# Antibody variants against a Planococcaceae Amphi-Trp domain protein

The target was an Amphi-Trp domain-containing protein from Planococcaceae.

Target sequence: MSKKRTKPAKKVLVDYEEKMSLPFAASYLQQIATKFKEDQRFTLTVGDESFDIVPSSQVELEIKLEQRGSKYKFEIELEWDEAKADQTLSIE

Starting antibody Fv, numbered sequentially along each chain: VH: QVQLRESGPGLVKPSQTLSLTCTVSGDSITSSNTAWNWIRQRPGRGLEWIGYILPLGLTSYNPSLRSRIAISLETAKNQLSLRLSSVSAADTAIYYCARLHYSSSSGINSAALDFWGQGTLVTVSS VL: DIQMTQSPSSLSASVGDRVTITCRASHNVSNYLNWYQQKPGKAPKLLIYAASRLQSGVPSRFSGSGSRTDFTLTISSLQPEDFAAYYCQQSFDVPLTFGQGTRLEIK

Co-folded model of the target and the binder:
Amino acid sequence: MSKKRTKPAKKVLVDYEEKMSLPFAASYLQQIATKFKEDQRFTLTVGDESFDIVPSSQVELEIKLEQRGSKYKFEIELEWDEAKADQTLSIE
Amino acid sequence: QVQLRESGPGLVKPSQTLSLTCTVSGDSITSSNTAWNWIRQRPGRGLEWIGYILPLGLTSYNPSLRSRIAISLETAKNQLSLRLSSVSAADTAIYYCARLHYSSSSGINSAALDFWGQGTLVTVSS
Amino acid sequence: DIQMTQSPSSLSASVGDRVTITCRASHNVSNYLNWYQQKPGKAPKLLIYAASRLQSGVPSRFSGSGSRTDFTLTISSLQPEDFAAYYCQQSFDVPLTFGQGTRLEIK
């Protein structure tokens, strides 16, 4: 009998959710993009803890716009799997 | 009501690290719509932006100084700090902390340095 | 980087004069243009934000105009307390940059 593969529990490391002005939100997006381009990484500090954001060289980008009545949700998601980093190119 | 005050040593020797603290009262350094800045004014010169830090710890630094700057928040004390390494006489200046406030009104976006500390003179000399 | 160029660098004027200071950005900064006043030995003080909006507590003789790359600060009738240095500053992109300043002196 083969053993089923179990998924690890979801662990939320950073959860930041605030109402803010559009230009302030834009400043976050701009700095994150710049850090990814220049340093390939950045650090968030929440309270006394620091969290390093270190994507793989290949990432999945999802852009999604949802509407529910008059309310809109625009999502930008970046995903990567640390365990699957840097697949070797086939020579053949 | 919002007040900022810089503190730190007024005299630093060449090659050492300049360390300053800005204490904020009347506002939280983790407030939305704000970024916390360091700005300096060298003798006989204009204003020079050093860098800022967002509430989640993201920093942006002036490229001319980037390799020598570290800006951080200490949320428990409602303070931000500046470290500038390997100083020389060219780093002698009045150093200010300031709040950059972001707003949107009537379809117009803005970001302005609306509150400043009184400044602290740092002299780099042997 | 966005360079900010102020004109003139210095200016002599009399109480009651109308004074105009200009600021040019090397790139489009939209309305992300601010004006500050700095008196000797003091920190800068915000006068105008969003190119033309008067900061609370600032006298109505100060006004700002312009957008994108060309901006103007006007003092309609100069008062003794207006003799100071004036700086424009853009917040459109990092690094944040200031004009080199304009020193306004009594004639």

All structures and binding outcomes here were computed predictions; none was measured in an assay.

## Step 1. Heavy L54M + S104D

Heavy Leu54 in CDR-H2 rested against target Tyr28, while heavy Ser104 in CDR-H3 only grazed target Ser21 and Pro23. Replacing both improved predicted binding, and the variant became the reference, the design on which further steps were built.

Met54 spread across target Phe24, Ser27 and Tyr28, and Asp104 settled against Ser21 and Pro23. Heavy Tyr52 and Tyr102 also gained hydrogen bonds to target Ser27. Flexible methionine plausibly suited the aromatic helix face, although either replacement could have supplied the gain.

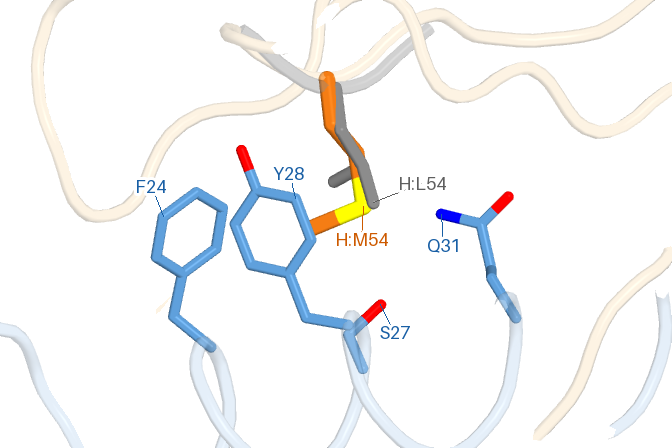
Heavy L54M beside target Phe24, Ser27 and Tyr28, with the old side chain gray, the new one orange and target residues blue. The close-ups each come from a single predicted structure, whose polar contacts are dashed; some don't hold up in repeat predictions, and the text doesn't count them.

## Step 2. Heavy S32N

Heavy Ser32 in CDR-H1 formed a hydrogen bond with the backbone of target Lys19. With asparagine there, predicted binding was essentially unchanged, and the reference stood.

Asn32 kept that bond and added contact with target Glu18. One small polar side chain apparently served as well as the other.

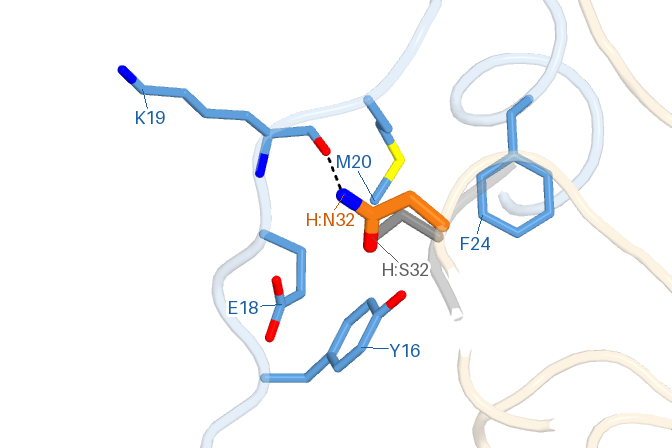
Heavy S32N near target Glu18, Lys19 and Met20.

## Step 3. Heavy S32K + L56I

Heavy Ser32 bonded to the target Lys19 backbone. Heavy Leu56 in CDR-H2 lay against target Tyr16, Tyr28 and Leu44, and its backbone hydrogen-bonded to Tyr28 and to the backbone of Thr45. Predicted affinity fell, and the pair was discarded.

Lys32 preserved the Lys19 bond, and Ile56 kept its predecessor's contacts except the bond to Tyr28. Isoleucine branches close to the backbone and may have fitted less comfortably, but the lysine could also have been responsible.

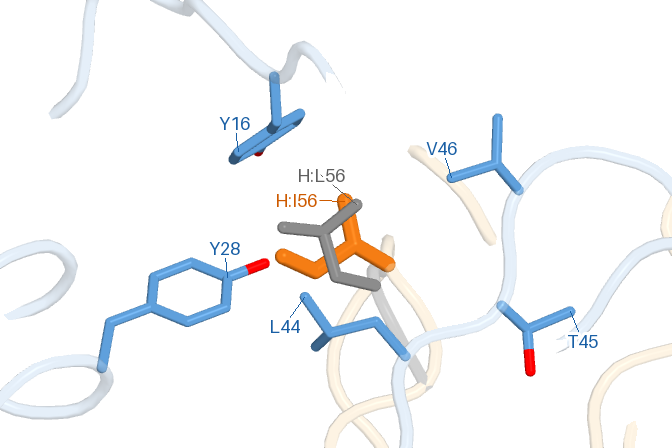
Heavy L56I among target Tyr16, Tyr28, Leu44 and Thr45.

## Step 4. Heavy P55L

Heavy Pro55 in CDR-H2 touched target Phe24. The modelled interface improved with leucine, and this variant became the reference.

Leu55 reached target Tyr16, Phe24 and Tyr28, and its backbone hydrogen-bonded to Tyr28, while heavy Leu56 gave up its own bond and packing with that residue. Leucine probably filled the aromatic cluster more fully than the compact proline ring, and it also supplied a backbone NH, which proline lacks.

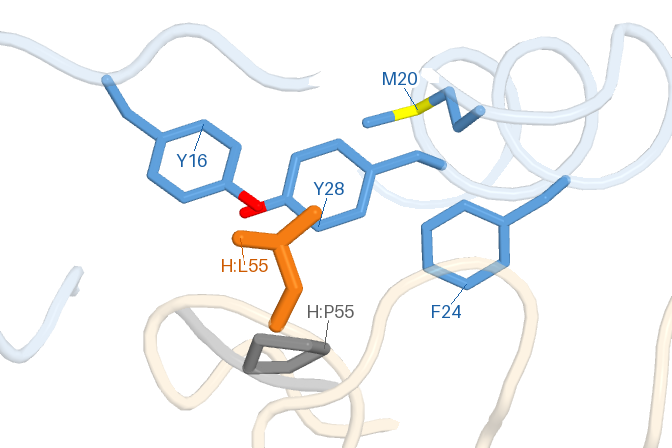
Heavy P55L with target Tyr16, Phe24 and Tyr28.

## Step 5. Light V94N

Light Val94 in CDR-L3 leaned on target Gln31. Asparagine left predicted affinity about where it had been, so the reference was retained.

Asn94 hydrogen-bonded to Gln31, and heavy Thr59 gained a bond to target Lys35. Since polar groups must shed water to pair up, the new bonds may have been worth little more than the packing they replaced.

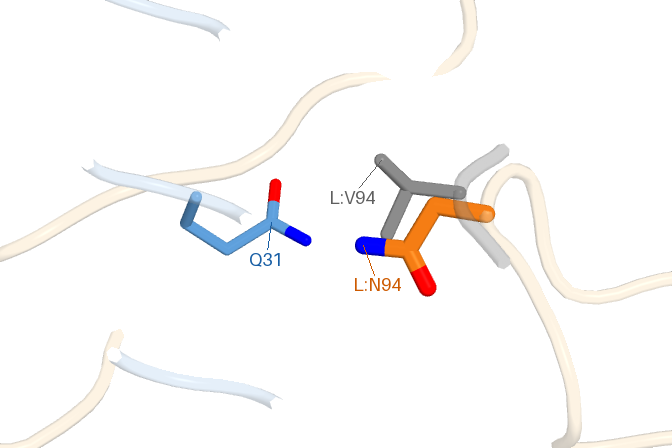
Light V94N next to target Gln31.

## Step 6. Heavy L55P + H101R

Heavy Leu55 occupied the target's Tyr16, Phe24 and Tyr28 cluster, whereas heavy His101 in CDR-H3 had no lasting contact with the target. Together the replacements reduced predicted binding and were dropped.

Pro55 touched only Phe24, and Arg101 found no steady partner. Undoing the gain of step 4 was the simplest explanation, though an effect of the arginine could not be excluded.

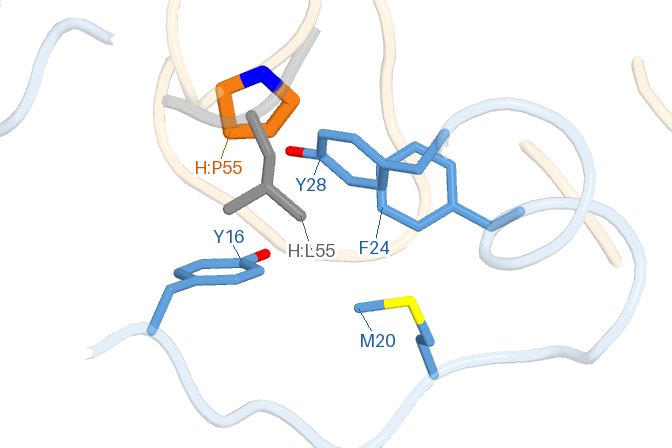
Heavy L55P facing target Tyr16, Phe24 and Tyr28.

## Step 7. Heavy L56T + S103G

Heavy Leu56 sat against target Tyr16 and Leu44 and paired backbone to backbone with Thr45. Heavy Ser103 in CDR-H3 just brushed target Ser21 and Pro23. Predicted affinity fell sharply, and the reference stayed.

The variant could not be placed reliably on the target, so its contacts were unknown. Threonine offered less hydrophobic surface and glycine may have loosened CDR-H3, but this step could not separate the two.

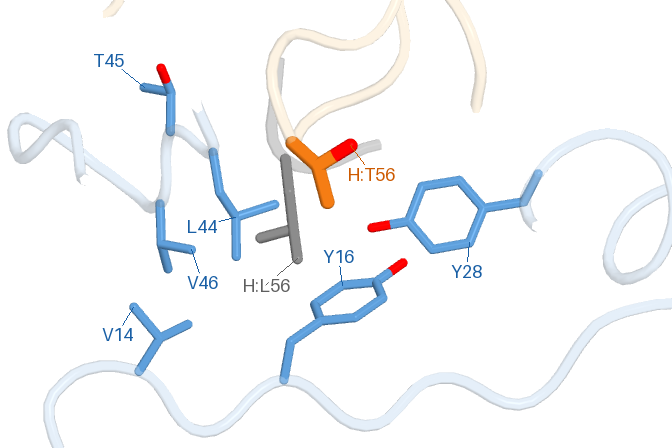
Heavy L56T with target Tyr16, Leu44 and Thr45.

## Step 8. Heavy S32N

Heavy Ser32 now touched target Met20 as well as bonding to the Lys19 backbone. Asparagine, tried this time alongside heavy Leu55, again made no clear difference to predicted binding and was not kept.

Asn32 retained both contacts and added a hydrogen bond to target Tyr16. As in step 2, an extra contact from this polar side chain seemed to add little.

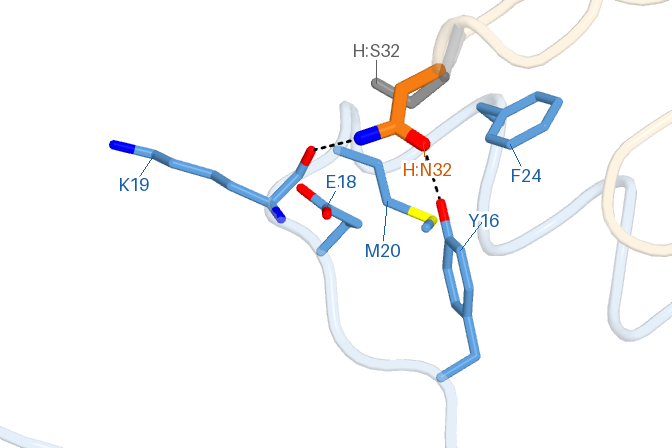
Heavy S32N beside target Tyr16, Lys19 and Met20.

## Step 9. Heavy L55K

Heavy Leu55 nestled among target Tyr16, Phe24 and Tyr28. With lysine in its place the modelled interface deteriorated, and leucine was retained.

Lys55 made a salt bridge with target Glu18, touched and hydrogen-bonded to Tyr16, and kept the backbone bond to Tyr28. However, it no longer lay against Phe24 or Tyr28. The charge pair evidently did not repay the loss of hydrophobic contact with those rings.

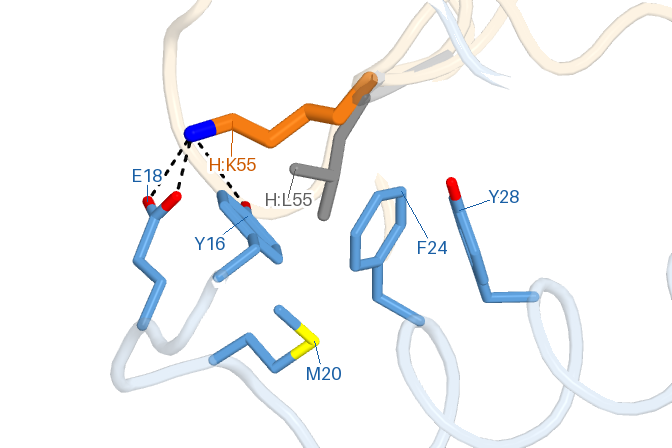
Heavy L55K with target Tyr16, Glu18, Phe24 and Tyr28.

## Step 10. Heavy L55W + S103L

Heavy Leu55 contacted the same aromatic cluster, and heavy Ser103 skimmed target Ser21 and Pro23. Predicted binding was about the same with both enlarged, leaving the reference in place.

Trp55 maintained the aromatic contacts, extended to target Glu17, Glu18 and Met20, and hydrogen-bonded to Glu18. Leu103 scarcely met Pro23. Position 55 therefore seemed to tolerate a larger hydrophobic group without profiting from it, unless the two replacements offset each other.

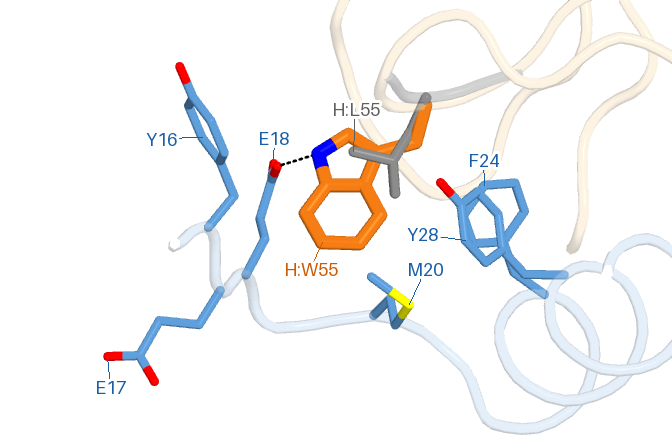
Heavy L55W among target Tyr16, Glu17, Glu18, Met20, Phe24 and Tyr28.

## Step 11. Heavy T34S

Heavy Thr34 in CDR-H1 made only glancing contact with target Phe24. Serine left predicted affinity effectively unchanged and was not adopted.

Ser34 was just as peripheral, suggesting that the methyl group had contributed little. A salt bridge between heavy Arg66 and target Asp39 disappeared without evident cost.

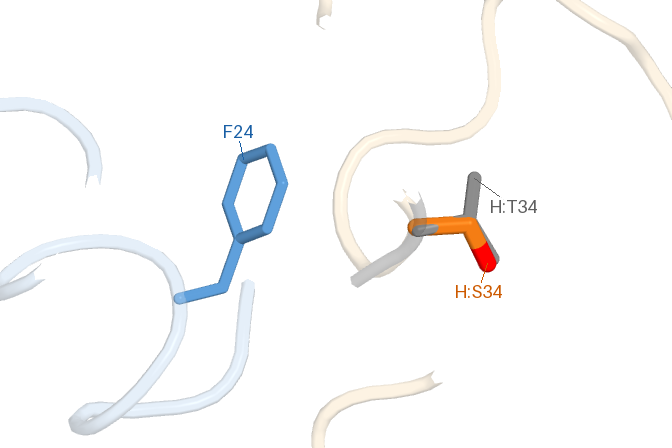
Heavy T34S near target Phe24.

## Step 12. Heavy T59N + S60D

In CDR-H2, the backbone of heavy Thr59 hydrogen-bonded to target Lys35, and heavy Ser60 bonded to target Gln31. The pair was expected to reduce affinity and was set aside.

Asn59 added a further bond to Lys35, but Asp60 touched Gln31 without bonding to it. Light Val94 lost contact with Gln31, and heavy Arg66 lost its salt bridge to target Asp39. Placing an unpaired charge against Gln31 may have been costly, though neither replacement was tested alone.

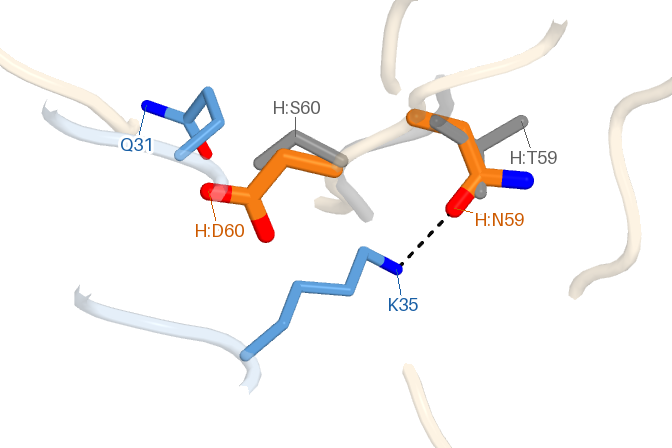
Heavy T59N + S60D with target Gln31 and Lys35.

## Step 13. Heavy Y52T + N109I

Heavy Tyr52 in CDR-H2 hydrogen-bonded to target Ser27, and heavy Asn109 in CDR-H3 rested on target Pro23. Predicted binding was greatly reduced, so neither replacement went forward.

The antibody adopted a different pose, with Thr52 hardly reaching target Tyr28 and Ile109 lying against Lys19 and Met20. One or both original residues probably helped to orient it on the helix. Threonine, in particular, lacked tyrosine's reach.

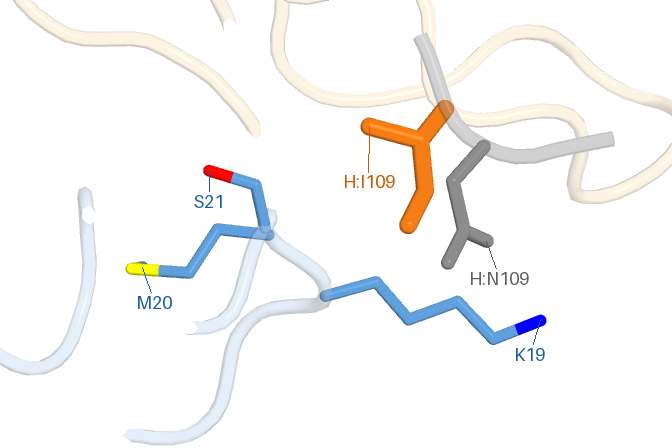
Heavy N109I near target Lys19, Met20 and Ser21, with the old binder laid onto the new pose.

## Step 14. Heavy L58Y + light D93E

Heavy Leu58 in CDR-H2 fitted among target Tyr28, Gln31, Lys35 and Phe42, while light Asp93 in CDR-L3 hydrogen-bonded to target Gln30. The modelled interface deteriorated markedly, and the reference was kept.

Tyr58 added packing on target Ile32 and bonds to the backbones of Gln31 and Ile32, but Glu93 had no stable contact. Heavy Tyr52 switched its bond from target Ser27 to Gln31. Crowding by the new ring, loss of the Gln30 bond, or both may have outweighed the additions.

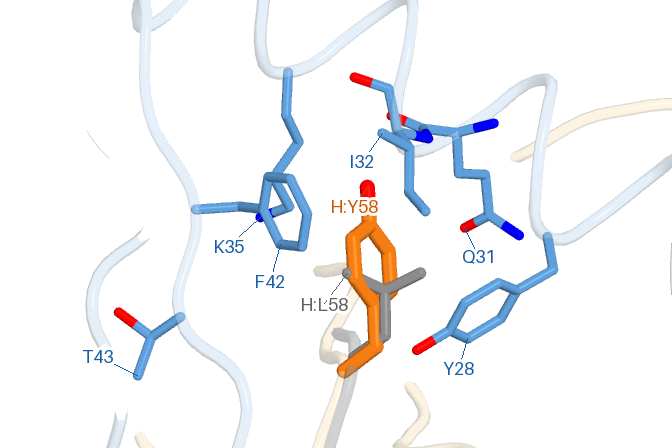
Heavy L58Y among target Tyr28, Gln31, Ile32, Lys35 and Phe42.

## Step 15. Heavy L56S

Heavy Leu56 lay against target Tyr16 and Leu44, with its backbone bonded to that of Thr45. Serine caused a steep fall in predicted affinity and was rejected.

As in step 7, no trustworthy pose emerged, but here position 56 alone had changed. Serine could in principle make the same backbone bond, so leucine's hydrophobic side chain was probably what anchored the loop against the target strand.

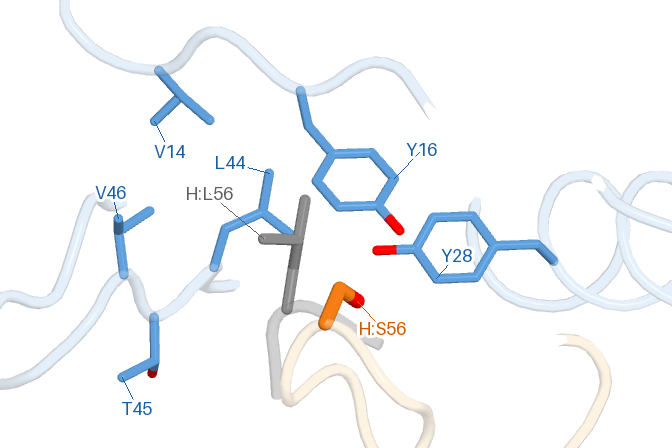
Heavy L56S with target Tyr16, Leu44 and Thr45, the variant laid onto the earlier design's pose.

## Step 16. Heavy N109F + light R53N

Heavy Asn109 touched target Pro23, whereas light Arg53 in CDR-L2 had no persistent partner on the target. The combination was expected to reduce affinity substantially and was abandoned.

Phe109 still met Pro23, and Asn53 made no steady contact. Contacts shifted in CDR-H2, where heavy Leu55 lost its packing on target Phe24 and Tyr28, and heavy Thr59 lost its backbone bond to target Lys35. The bulky ring may have nudged the antibody out of register, although local contacts did not explain so large a loss.

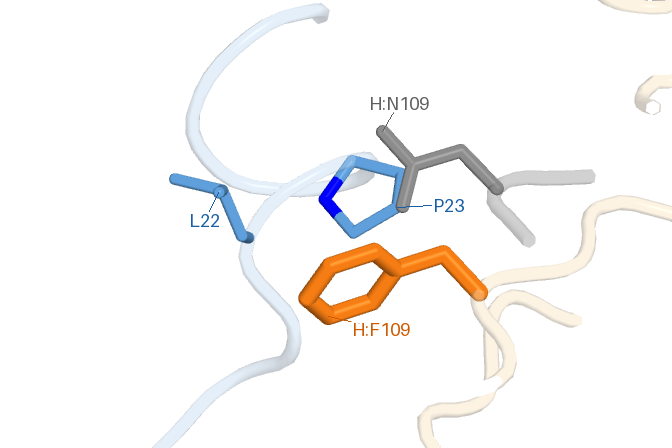
Heavy N109F beside target Leu22 and Pro23.

## Step 17. Heavy S32M + light V94N

Heavy Ser32 bonded to the target Lys19 backbone and touched Met20, and light Val94 leaned on target Gln31. Predicted affinity rose, and the variant became the reference.

Met32 gave up the hydrogen bond and stretched across target Glu18, Met20 and Phe24, while Asn94 bonded to Gln31. Heavy Asn33 gained contact with Phe24, and heavy Thr59 an additional bond to Lys35. Because light V94N alone had been neutral in step 5, methionine's nonpolar packing was the likelier source of the gain, though cooperation between the two remained possible.

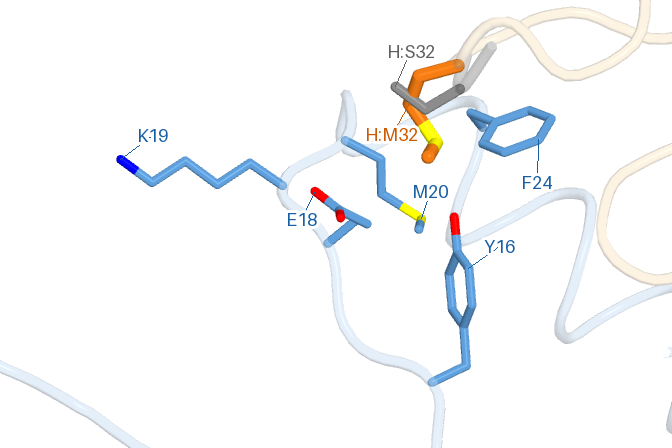
Heavy S32M against target Glu18, Met20 and Phe24.

## What the predictions favored

The best design carried heavy S32M + L54M + P55L + S104D and light V94N. Its interface was modelled with confidence, and its predicted binding was far better than that of the starting antibody.

Final sequence: VH: QVQLRESGPGLVKPSQTLSLTCTVSGDSITSMNTAWNWIRQRPGRGLEWIGYIMLLGLTSYNPSLRSRIAISLETAKNQLSLRLSSVSAADTAIYYCARLHYSDSSGINSAALDFWGQGTLVTVSS VL: DIQMTQSPSSLSASVGDRVTITCRASHNVSNYLNWYQQKPGKAPKLLIYAASRLQSGVPSRFSGSGSRTDFTLTISSLQPEDFAAYYCQQSFDNPLTFGQGTRLEIK

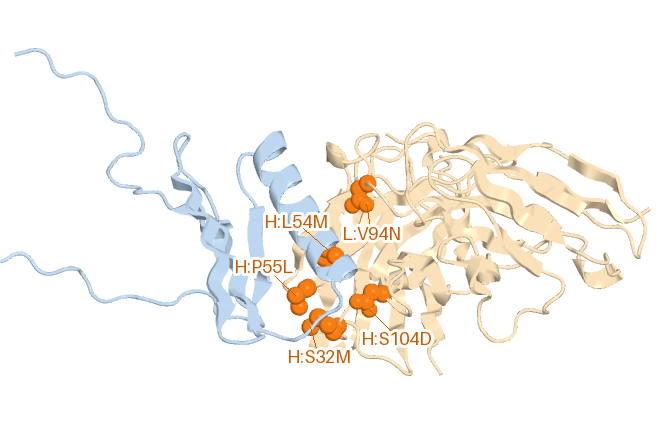
The whole final complex, with the target pale blue, the binder pale orange and side chains that differ from the start as orange spheres.

The predictions favored hydrophobic coverage of target Tyr16, Met20, Phe24, Tyr28, Phe42 and Leu44, chiefly by CDR-H2. The clearest preferences were leucine at heavy 56, beside the backbone pairing with target Thr45, and a sizeable hydrophobic residue at heavy 55, where leucine sufficed. Methionines at heavy 32 and 54 extended this coverage, though each arrived with another replacement. Heavy Leu58 covered the patch around target Tyr28 and Phe42.

Around this core, the favored design placed heavy Tyr102, Asp104 and Asn109 against target Pro23. Polar groups linked heavy Asn33 to target Ser21, heavy Tyr52 and Tyr102 to Ser27, light Asp93 to Gln30, heavy Ser60 and light Asn94 to Gln31, heavy Thr59 to Lys35, and heavy Arg66 to Glu38.

The models argued against a small polar residue at heavy 56 and against proline or lysine at heavy 55. Less certainly, because they came in pairs, they disfavored threonine at heavy 52, tyrosine at heavy 58, aspartate at heavy 60 and large hydrophobic groups at heavy 109. Added hydrogen bonds or salt bridges did little for predicted affinity on their own and were a poor trade for packing against the target's aromatic rings.